Researcher: The target is an FG-GAP repeat protein from Cytophagales: MKFHFHFIYFLFLIFLLSNCQNKEKDTFYTTLKDKQEIGIRLIKKKSKKHKHNFVIQTFLKKDTSIILDEWKLPYDIYNFDVADADNDGQDDIWVGVIKETRFDKHMKKRLFLFKIIEGKIRPLWLGSRLSKPLVNFLPAYLIDSLDKTNKKCIIKTIEQEKNGTFLVANYRWKRFGVEFINYEIRETDSLTASKLLIGKP

The starting antibody Fv, numbered sequentially along its heavy (HC) and light (LC) chains, is: VH: QVQLQESGPGLVAPSQSLSITCTVSGFFNSNIIINWVRQPPGKGLEWLGMIDSEGDKIYNSALKSRLSISKDNSKSQVFLKMNSLHTDDTARYYCAREQLLSLAYWGQGTTVTVSS VL: DIVLTQSPASLSASVGETVTITCRASGNIDDVLAWYQQKQGKSPQLLVYYAKFLQDGVPSRFSGSGSGTQYSLKINSLQPDDFGSYYCQHGDDSSATFGGGTKLEIK

This is the structural model for those sequences.
Amino acid sequence: MKFHFHFIYFLFLIFLLSNCQNKEKDTFYTTLKDKQEIGIRLIKKKSKKHKHNFVIQTFLKKDTSIILDEWKLPYDIYNFDVADADNDGQDDIWVGVIKETRFDKHMKKRLFLFKIIEGKIRPLWLGSRLSKPLVNFLPAYLIDSLDKTNKKCIIKTIEQEKNGTFLVANYRWKRFGVEFINYEIRETDSLTASKLLIGKP
Amino acid sequence: QVQLQESGPGLVAPSQSLSITCTVSGFFNSNIIINWVRQPPGKGLEWLGMIDSEGDKIYNSALKSRLSISKDNSKSQVFLKMNSLHTDDTARYYCAREQLLSLAYWGQGTTVTVSS
Amino acid sequence: DIVLTQSPASLSASVGETVTITCRASGNIDDVLAWYQQKQGKSPQLLVYYAKFLQDGVPSRFSGSGSGTQYSLKINSLQPDDFGSYYCQHGDDSSATFGGGTKLEIK
Repeated sequence: MKFHFHFIYFLFLIFLLSNCQNKEKDTFYTTLKDKQEIGIRLIKKKSKKHKHNFVIQTFLKKDTSIILDEWKLPYDIYNFDVADADNDGQDDIWVGVIKETRFDKHMKKRLFLFKIIEGKIRPLWLGSRLSKPLVNFLPAYLIDSLDKTNKKCIIKTIEQEKNGTFLVANYRWKRFGVEFINYEIRETDSLTASKLLIGKP
Repeated sequence: QVQLQESGPGLVAPSQSLSITCTVSGFFNSNIIINWVRQPPGKGLEWLGMIDSEGDKIYNSALKSRLSISKDNSKSQVFLKMNSLHTDDTARYYCAREQLLSLAYWGQGTTVTVSS
Repeated sequence: DIVLTQSPASLSASVGETVTITCRASGNIDDVLAWYQQKQGKSPQLLVYYAKFLQDGVPSRFSGSGSGTQYSLKINSLQPDDFGSYYCQHGDDSSATFGGGTKLEIK
């Protein structure tokens, strides 16, 4: 059946393109306040005790065998990024985790934020849900129109509406957690939300 | 500077209800997480429940049927209500702000005595 | 439901000594453990969060350690102001529980 073959081939091509576009970085580099250059990497370790056993490592850029610190993440990981979440001049670690809650056996997506202090990993935000069920996030920037070097990192999210449609929301860090700024769009489809998340209007 | 202040009834009769207000000063936003803890005289700390950043509430399972937590973001206030009081509910009641899964800031507490 | 068992229930020590208080969890808590100090007649104060990080303003003579189900609070060079009760606490996004407490008395 020619129509069934072409349909399956078309779906396979879409799947391949989606997988290539969803490839995520597992290693980042940053400079500490003391000018030390370090790497930050996410490593999946095998464990018979856990279905998922990830570790965040900080390490010296000049010698990647020198581990500065580790943080264990016994969760499934759906996102990993590095950006200055609290705008203090030092890059932070952004981790998307999937964890079960004791009230609801369904796995929930969360955003974890970690600070890097003298190469050591320290929790910044191990927060619960934001506004609606989280789907994904990325760092984004508000850029001062009068001074392009003056930019502020914000948290941009895709979240799911009760009716199954999607929204895009913006949050900023404030002293004790993330603060809602606005919705960029509500009640939209997954493709439109994904384009807005990566910053393509 | 974060400060929390509990305000409660002091003395309450058994079988009645208590209501305690936690007023947060300094920095209050919609993602504040408040826990309630009590301490009977001469005894340890007992967690009562919490209200999270989205307004979801979680209660100590042993007390769940008698507890209610709510908040009013516009007034920077969080409320604890406990029904059907017993003399065993005599305690100092605290509100505490959660940060990084720990209770980083505590109010001074308010004593509630349940007696005839 | 996680149960925290603190030991010892009470402890006497002299100024200048080093003491260790332990907290055992009934199951793995993945370092999500806090330590509090409560002086007589005062509110509890956070000392240590996430097993090992000092809260701002806490002296460096305090330290937390442990993993899995076994955790400890260590106080080096005990000061007169350190006496009082100490509590461990586990909390996640769905519950919190406290240990039974340790009363530290200075000889």

Modeller: All structures and binding effects here come from prediction, not from laboratory measurement.

Researcher: The first design makes HC L101→V in CDR-H3, where the leucine has no consistent target contact. What happens?

Modeller: It ranks far lower, with no reliable binding pose, so the start remains the reference. Contacts don't explain this. The leucine may support the loop in a way that the shorter, beta-branched valine cannot.

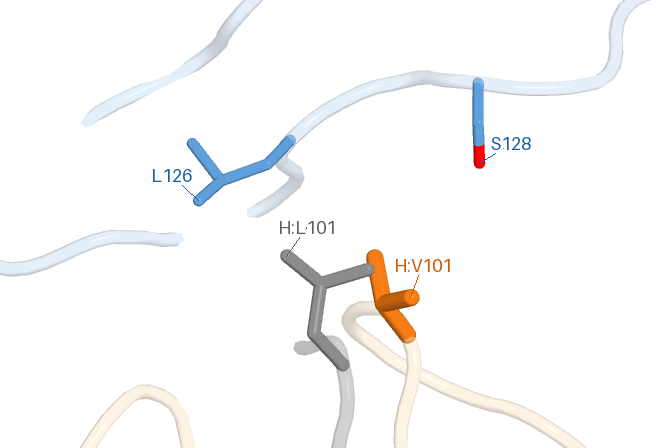
HC L101→V is shown with target L126 and S128, with the old side chain gray, the new one orange and target residues blue. In every panel, a dashed line is a polar contact in that particular model; a bond that most other predictions lack is treated as absent in the text.

Researcher: What about HC F27→L with HC D56→E? F27 in CDR-H1 rests against target F176, and D56 in CDR-H2 forms a salt bridge with target R129.

Modeller: The pair is predicted to diminish binding sharply and is dropped. The model cannot place the antibody with confidence. Losing an aromatic partner for F176 or lengthening the acid's reach could each spoil the fit.

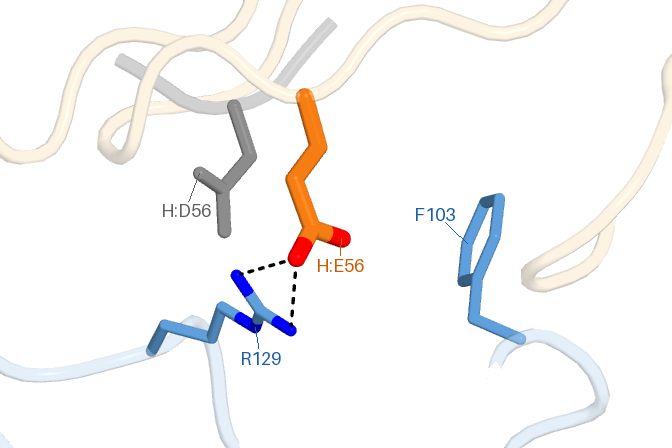
HC D56→E is shown with target F103 and R129.

Researcher: LC Y49, in the framework, hydrogen-bonds to target R122. How does LC Y49→F fare?

Modeller: It is far inferior by the score, so tyrosine stays. No dependable pose emerges. Only the hydroxyl is removed, which suggests that this group matters here, perhaps through its bond to R122.

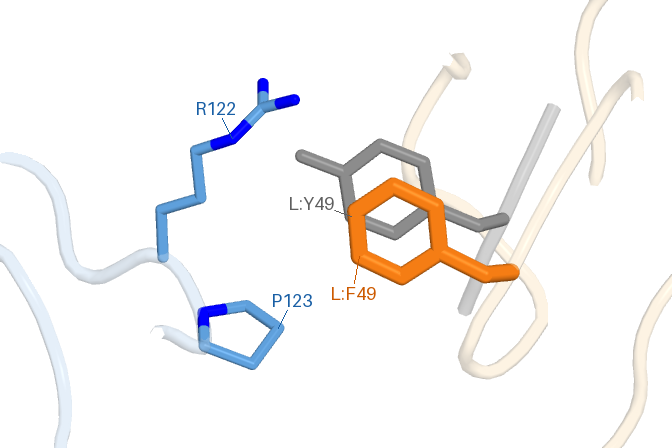
LC Y49→F is shown with target R122 and P123.

Researcher: Suppose LC Y49→E is combined with HC L100→I. That CDR-H3 leucine lies against target P123, L124 and W125.

Modeller: The modelled interface deteriorates severely, and neither is kept. The pose is too uncertain to read. Glutamate could in principle pair with R122 but lacks tyrosine's ring and reach, while isoleucine branches closer to the backbone. Either might be responsible.

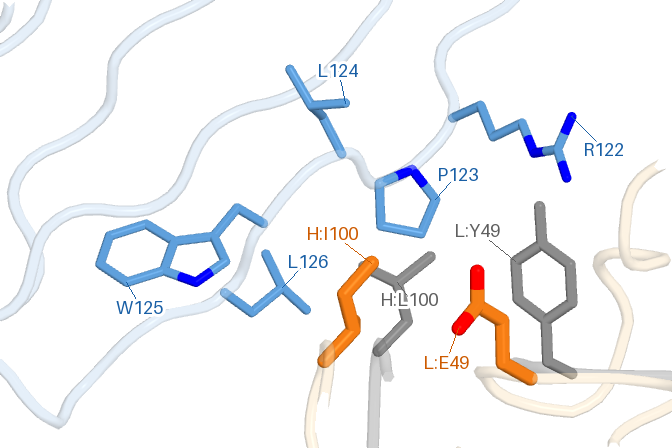
HC L100→I and LC Y49→E are shown with target R122 through L126.

Researcher: Next come HC D56→G, HC L100→H and LC S95→T. D56 pairs with target R129, L100 meets target P123 to W125, and S95 in CDR-L3 has no regular partner.

Modeller: This design ranks lower and is set aside. Its placement is again unreliable. Glycine removes a charge and histidine brings polarity to a largely hydrophobic patch, both plausible costs, but the replacements aren't separated.

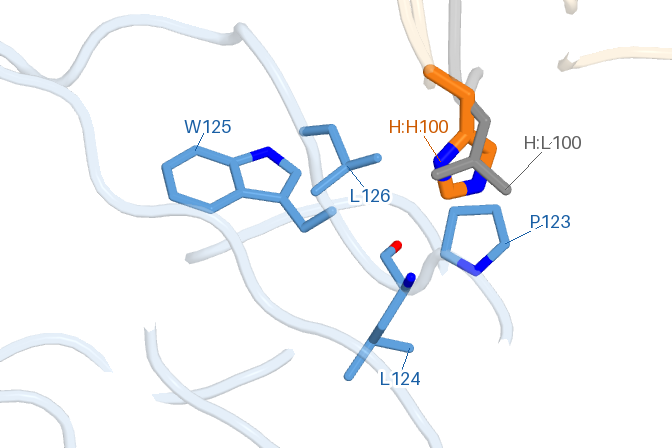
HC L100→H is shown with target P123, L124, W125 and L126.

Researcher: And HC Y105→L with LC F53→L? Y105 in CDR-H3 touches target F176, while F53 in CDR-L2 sits against target W71, R122 and P123.

Modeller: Together they are predicted to be very harmful, leaving the reference unchanged. There is no trustworthy pose to inspect. Two aromatic rings disappear at once, and this design cannot tell us whether both are needed.

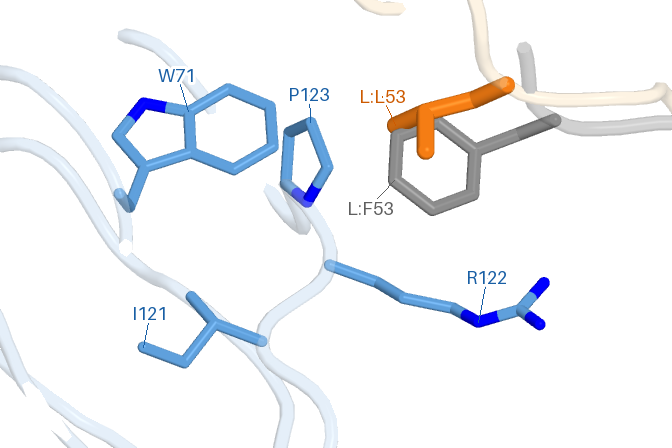
LC F53→L is shown with target W71, I121, R122 and P123.

Researcher: Take LC Y49→Q with LC F53→V, changing the hydrogen-bond partner of target R122 and the ring beside target W71, R122 and P123.

Modeller: That ranks far below the reference and is discarded. No convincing arrangement is found. Glutamine may not reproduce tyrosine's geometry, and valine may be too short to cover the patch.

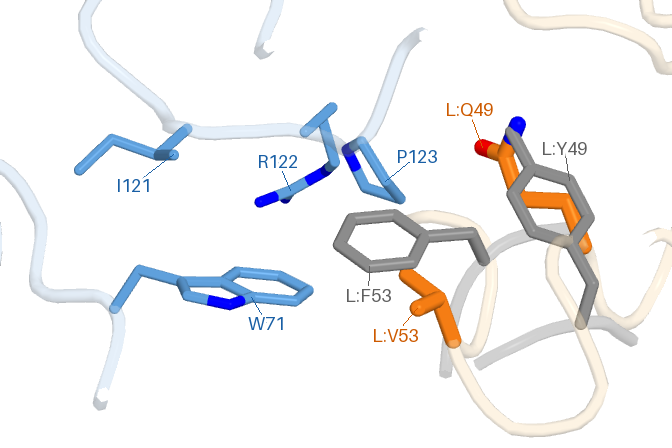
LC F53→V and LC Y49→Q are shown with target W71, I121, R122 and P123.

Researcher: LC D93 in CDR-L3 makes a salt bridge with target R110. What does LC D93→E do?

Modeller: It is predicted to boost binding and becomes the reference. Glutamate keeps the bridge to R110 and also reaches target K99. The extra methylene probably lets the same charge settle more comfortably in this basic patch.

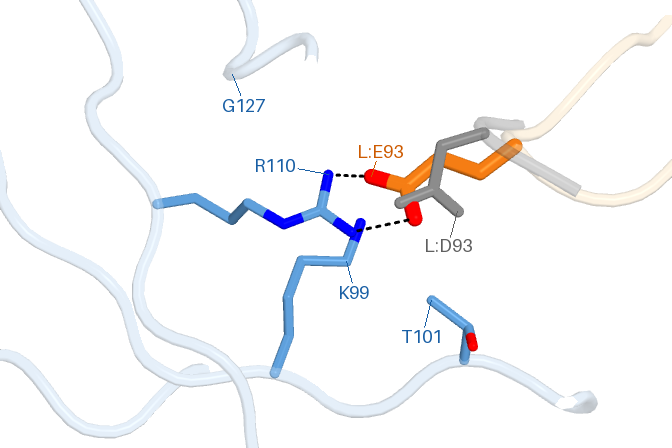
LC D93→E is shown with target K99, T101, R110 and G127.

Researcher: Now consider HC N31→T, HC E54→L and HC R97→L. N31 in CDR-H1 touches target V178 and hydrogen-bonds to its backbone. E54 in CDR-H2 contacts target R129 and S131, bonding to the latter's backbone. R97 in CDR-H3 leans on target F176.

Modeller: The modelled interface improves, and all three enter the reference. T31 lies along target G177, V178 and E179, L54 meets R129 and L130, and L97 stays against F176. HC N29 also gains a hydrogen bond to E179. Nonpolar contact may outweigh the lost backbone bonds, and removing arginine may suit a target face rich in positive charge. No single replacement can take the credit.

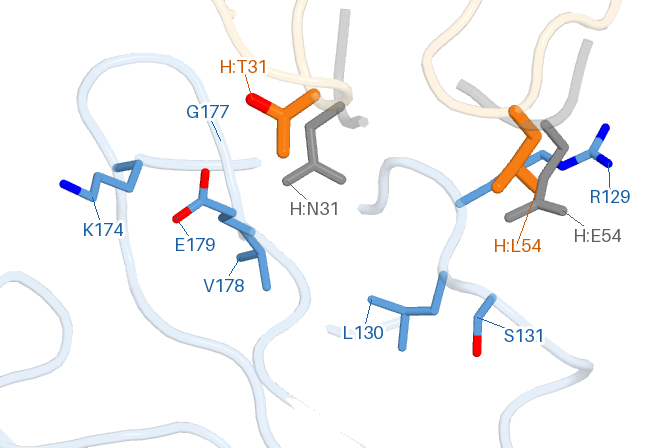
HC N31→T and HC E54→L are shown with target R129 to S131, K174 and G177 to E179.

Researcher: From there, what about HC L54→M with LC Y49→S? L54 contacts target R129 and L130, while Y49 now only grazes target R122 and P123.

Modeller: The pair is inferior by the score and isn't retained. M54 keeps R129 but loses L130, and S49 has no lasting target contact. Methionine may fit less snugly, or the tyrosine may support its neighbours even when it hardly meets the target.

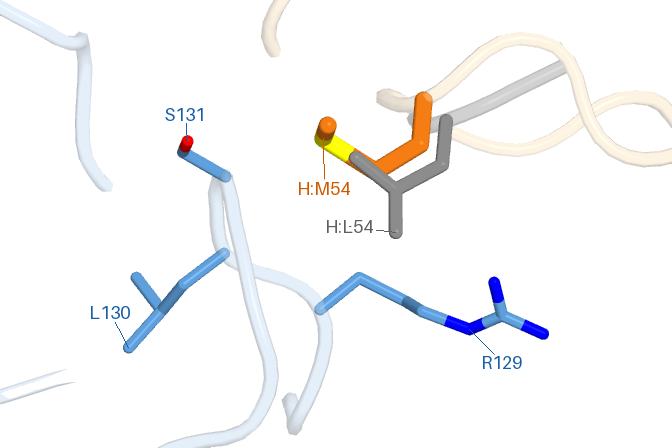
HC L54→M is shown with target R129, L130 and S131.

Researcher: Suppose HC L54→M, at that same site, accompanies LC Y50→R. Y50 in CDR-L2 nestles against target W71, P123 and L126.

Modeller: Predicted binding diminishes greatly, so the reference holds. M54 now meets target L130 and S131, and R50 only brushes W71 and L126. The HC N29 bond to target E179 goes, as does a salt bridge from HC D52 to target R129. A charged side chain probably suits that hydrophobic patch poorly, though methionine may contribute.

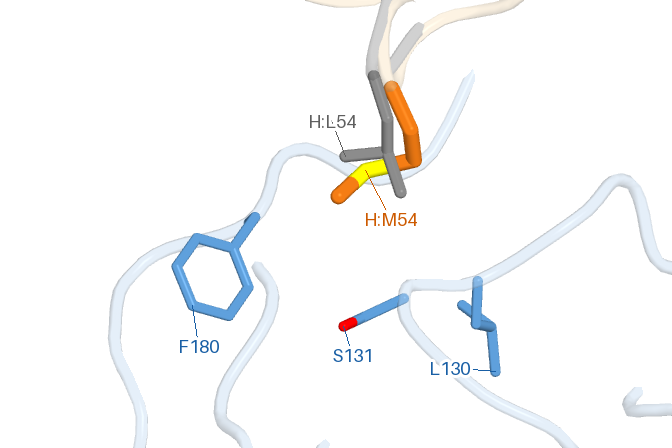
HC L54→M is shown with target L130, S131 and F180, with the old binder laid onto the new pose.

Researcher: How about HC S53→T with LC F53→L? The CDR-H2 serine now scarcely reaches target R129, and the phenylalanine covers target W71, R122 and P123.

Modeller: This ranks higher and becomes the reference. HC T53 lightly touches target S128 and R129, while LC L53 keeps the phenylalanine's partners. HC T31 gains target F176, although LC Y50 loses P123. The gain may reflect a subtle repacking and can't be assigned to either replacement. The ring at LC 53 appears dispensable here, which casts suspicion on HC Y105→L earlier, though the background differs.

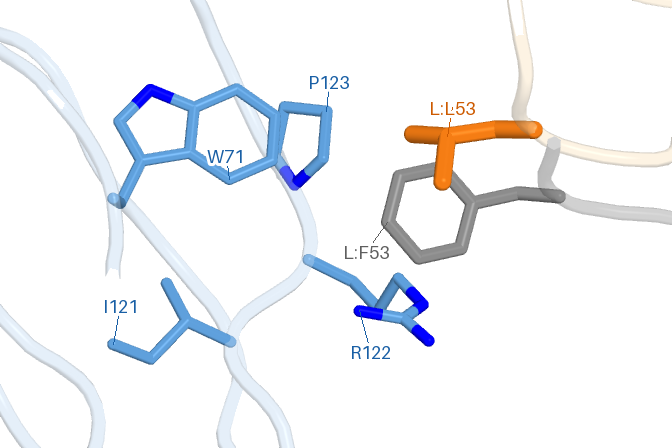
LC F53→L is shown with target W71, I121, R122 and P123.

Researcher: Then take HC G26→P, HC T53→N and LC Y50→N. G26 in CDR-H1 skims target R175, T53 skims target S128 and R129, and Y50 rests on target W71 and L126.

Modeller: The modelled interface deteriorates markedly, and none is adopted. P26 still just skims R175, N53 hydrogen-bonds to the R129 backbone, and N50 retains only W71. The pose moves, with HC F27 and T31 leaving target F176 and T31 also leaving target E179. Proline may constrain the loop, or asparagine may underfill the tyrosine's place. The new hydrogen bond evidently doesn't compensate.

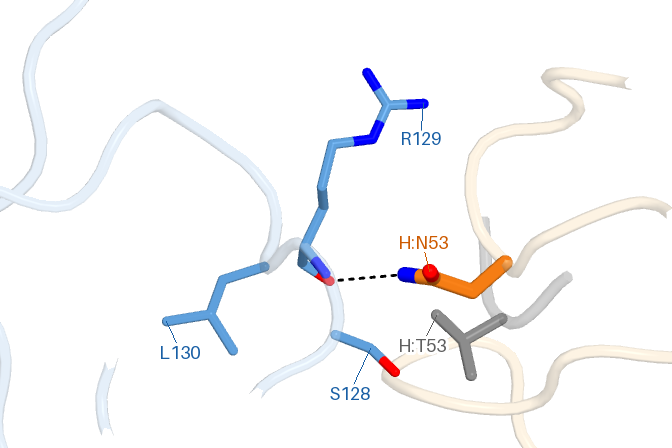
HC T53→N is shown with target S128, R129 and L130.

Researcher: What of HC T31→N, HC L54→E and LC I29→L? T31 spans target F176 to E179, L54 now contacts target R129, and I29 in CDR-L1 has no stable partner.

Modeller: The combination is predicted to be strongly harmful and is rejected. N31 regains its backbone bond but touches only V178, E54 meets target S131 instead of R129, and L29 stays uninvolved. Restoring the original HC residues at 31 and 54 supports the idea that packing matters more than polarity there, although the LC replacement clouds the comparison.

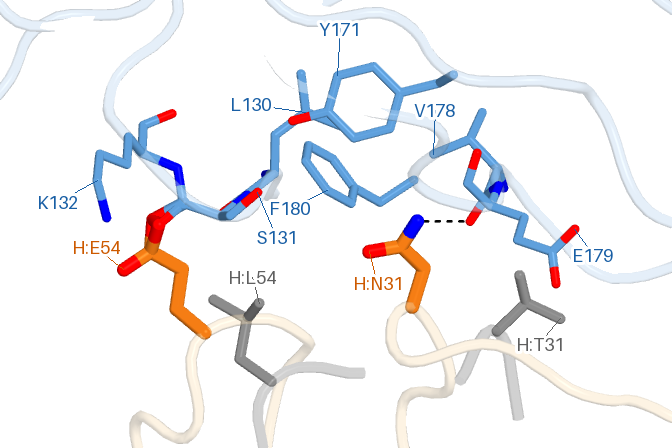
HC T31→N and HC L54→E are shown with target L130 to K132, Y171 and V178 to F180.

Researcher: Which design is best overall?

Modeller: The one carrying HC N31→T, S53→T, E54→L and R97→L, with LC F53→L and D93→E. It ranks far higher than the start, and its predicted interface is moderately confident.

Its sequence is: VH: QVQLQESGPGLVAPSQSLSITCTVSGFFNSTIIINWVRQPPGKGLEWLGMIDTLGDKIYNSALKSRLSISKDNSKSQVFLKMNSLHTDDTARYYCALEQLLSLAYWGQGTTVTVSS VL: DIVLTQSPASLSASVGETVTITCRASGNIDDVLAWYQQKQGKSPQLLVYYAKLLQDGVPSRFSGSGSGTQYSLKINSLQPDDFGSYYCQHGDESSATFGGGTKLEIK

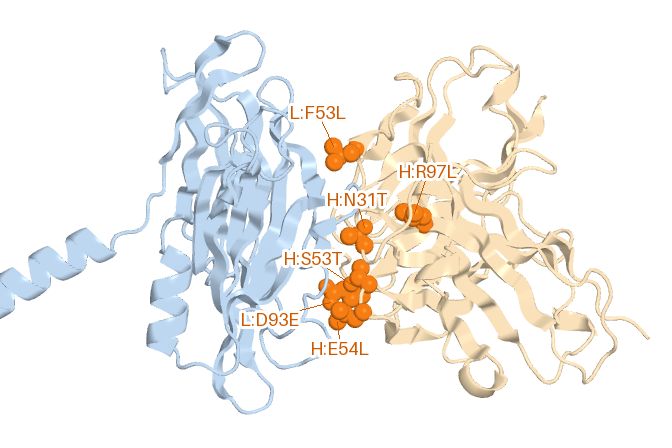
The whole final complex shows the target in pale blue, the binder in pale orange and side chains that differ from the start as orange spheres.

Researcher: What does this target want from a binder?

Modeller: The predictions favor a largely nonpolar pocket around target F176, formed by HC V2, F27, T31, I32, L97, Q99 and Y105, with HC N29 hydrogen-bonding to target E179. They favor leucine at HC 100 along target P123 to L126, tyrosine at LC 50 against target W71 and L126, and a sizeable hydrophobic residue at LC 53 over W71, R122 and P123.

Acids suit the target's arginines when well placed: HC D52 and D56 at R129, LC D92 at R102 and LC E93 at R110. At HC 54, however, the higher-ranking designs use leucine beside R129.

The predictions argue against shortening HC L101 or removing the LC Y49 hydroxyl, even though neither residue is a main contact in the final model. More tentatively, since these replacements come in combinations, avoid losing the rings around F176, putting polar or charged side chains at HC 100 or LC 50, altering HC D56, and trading broad packing for an isolated hydrogen bond.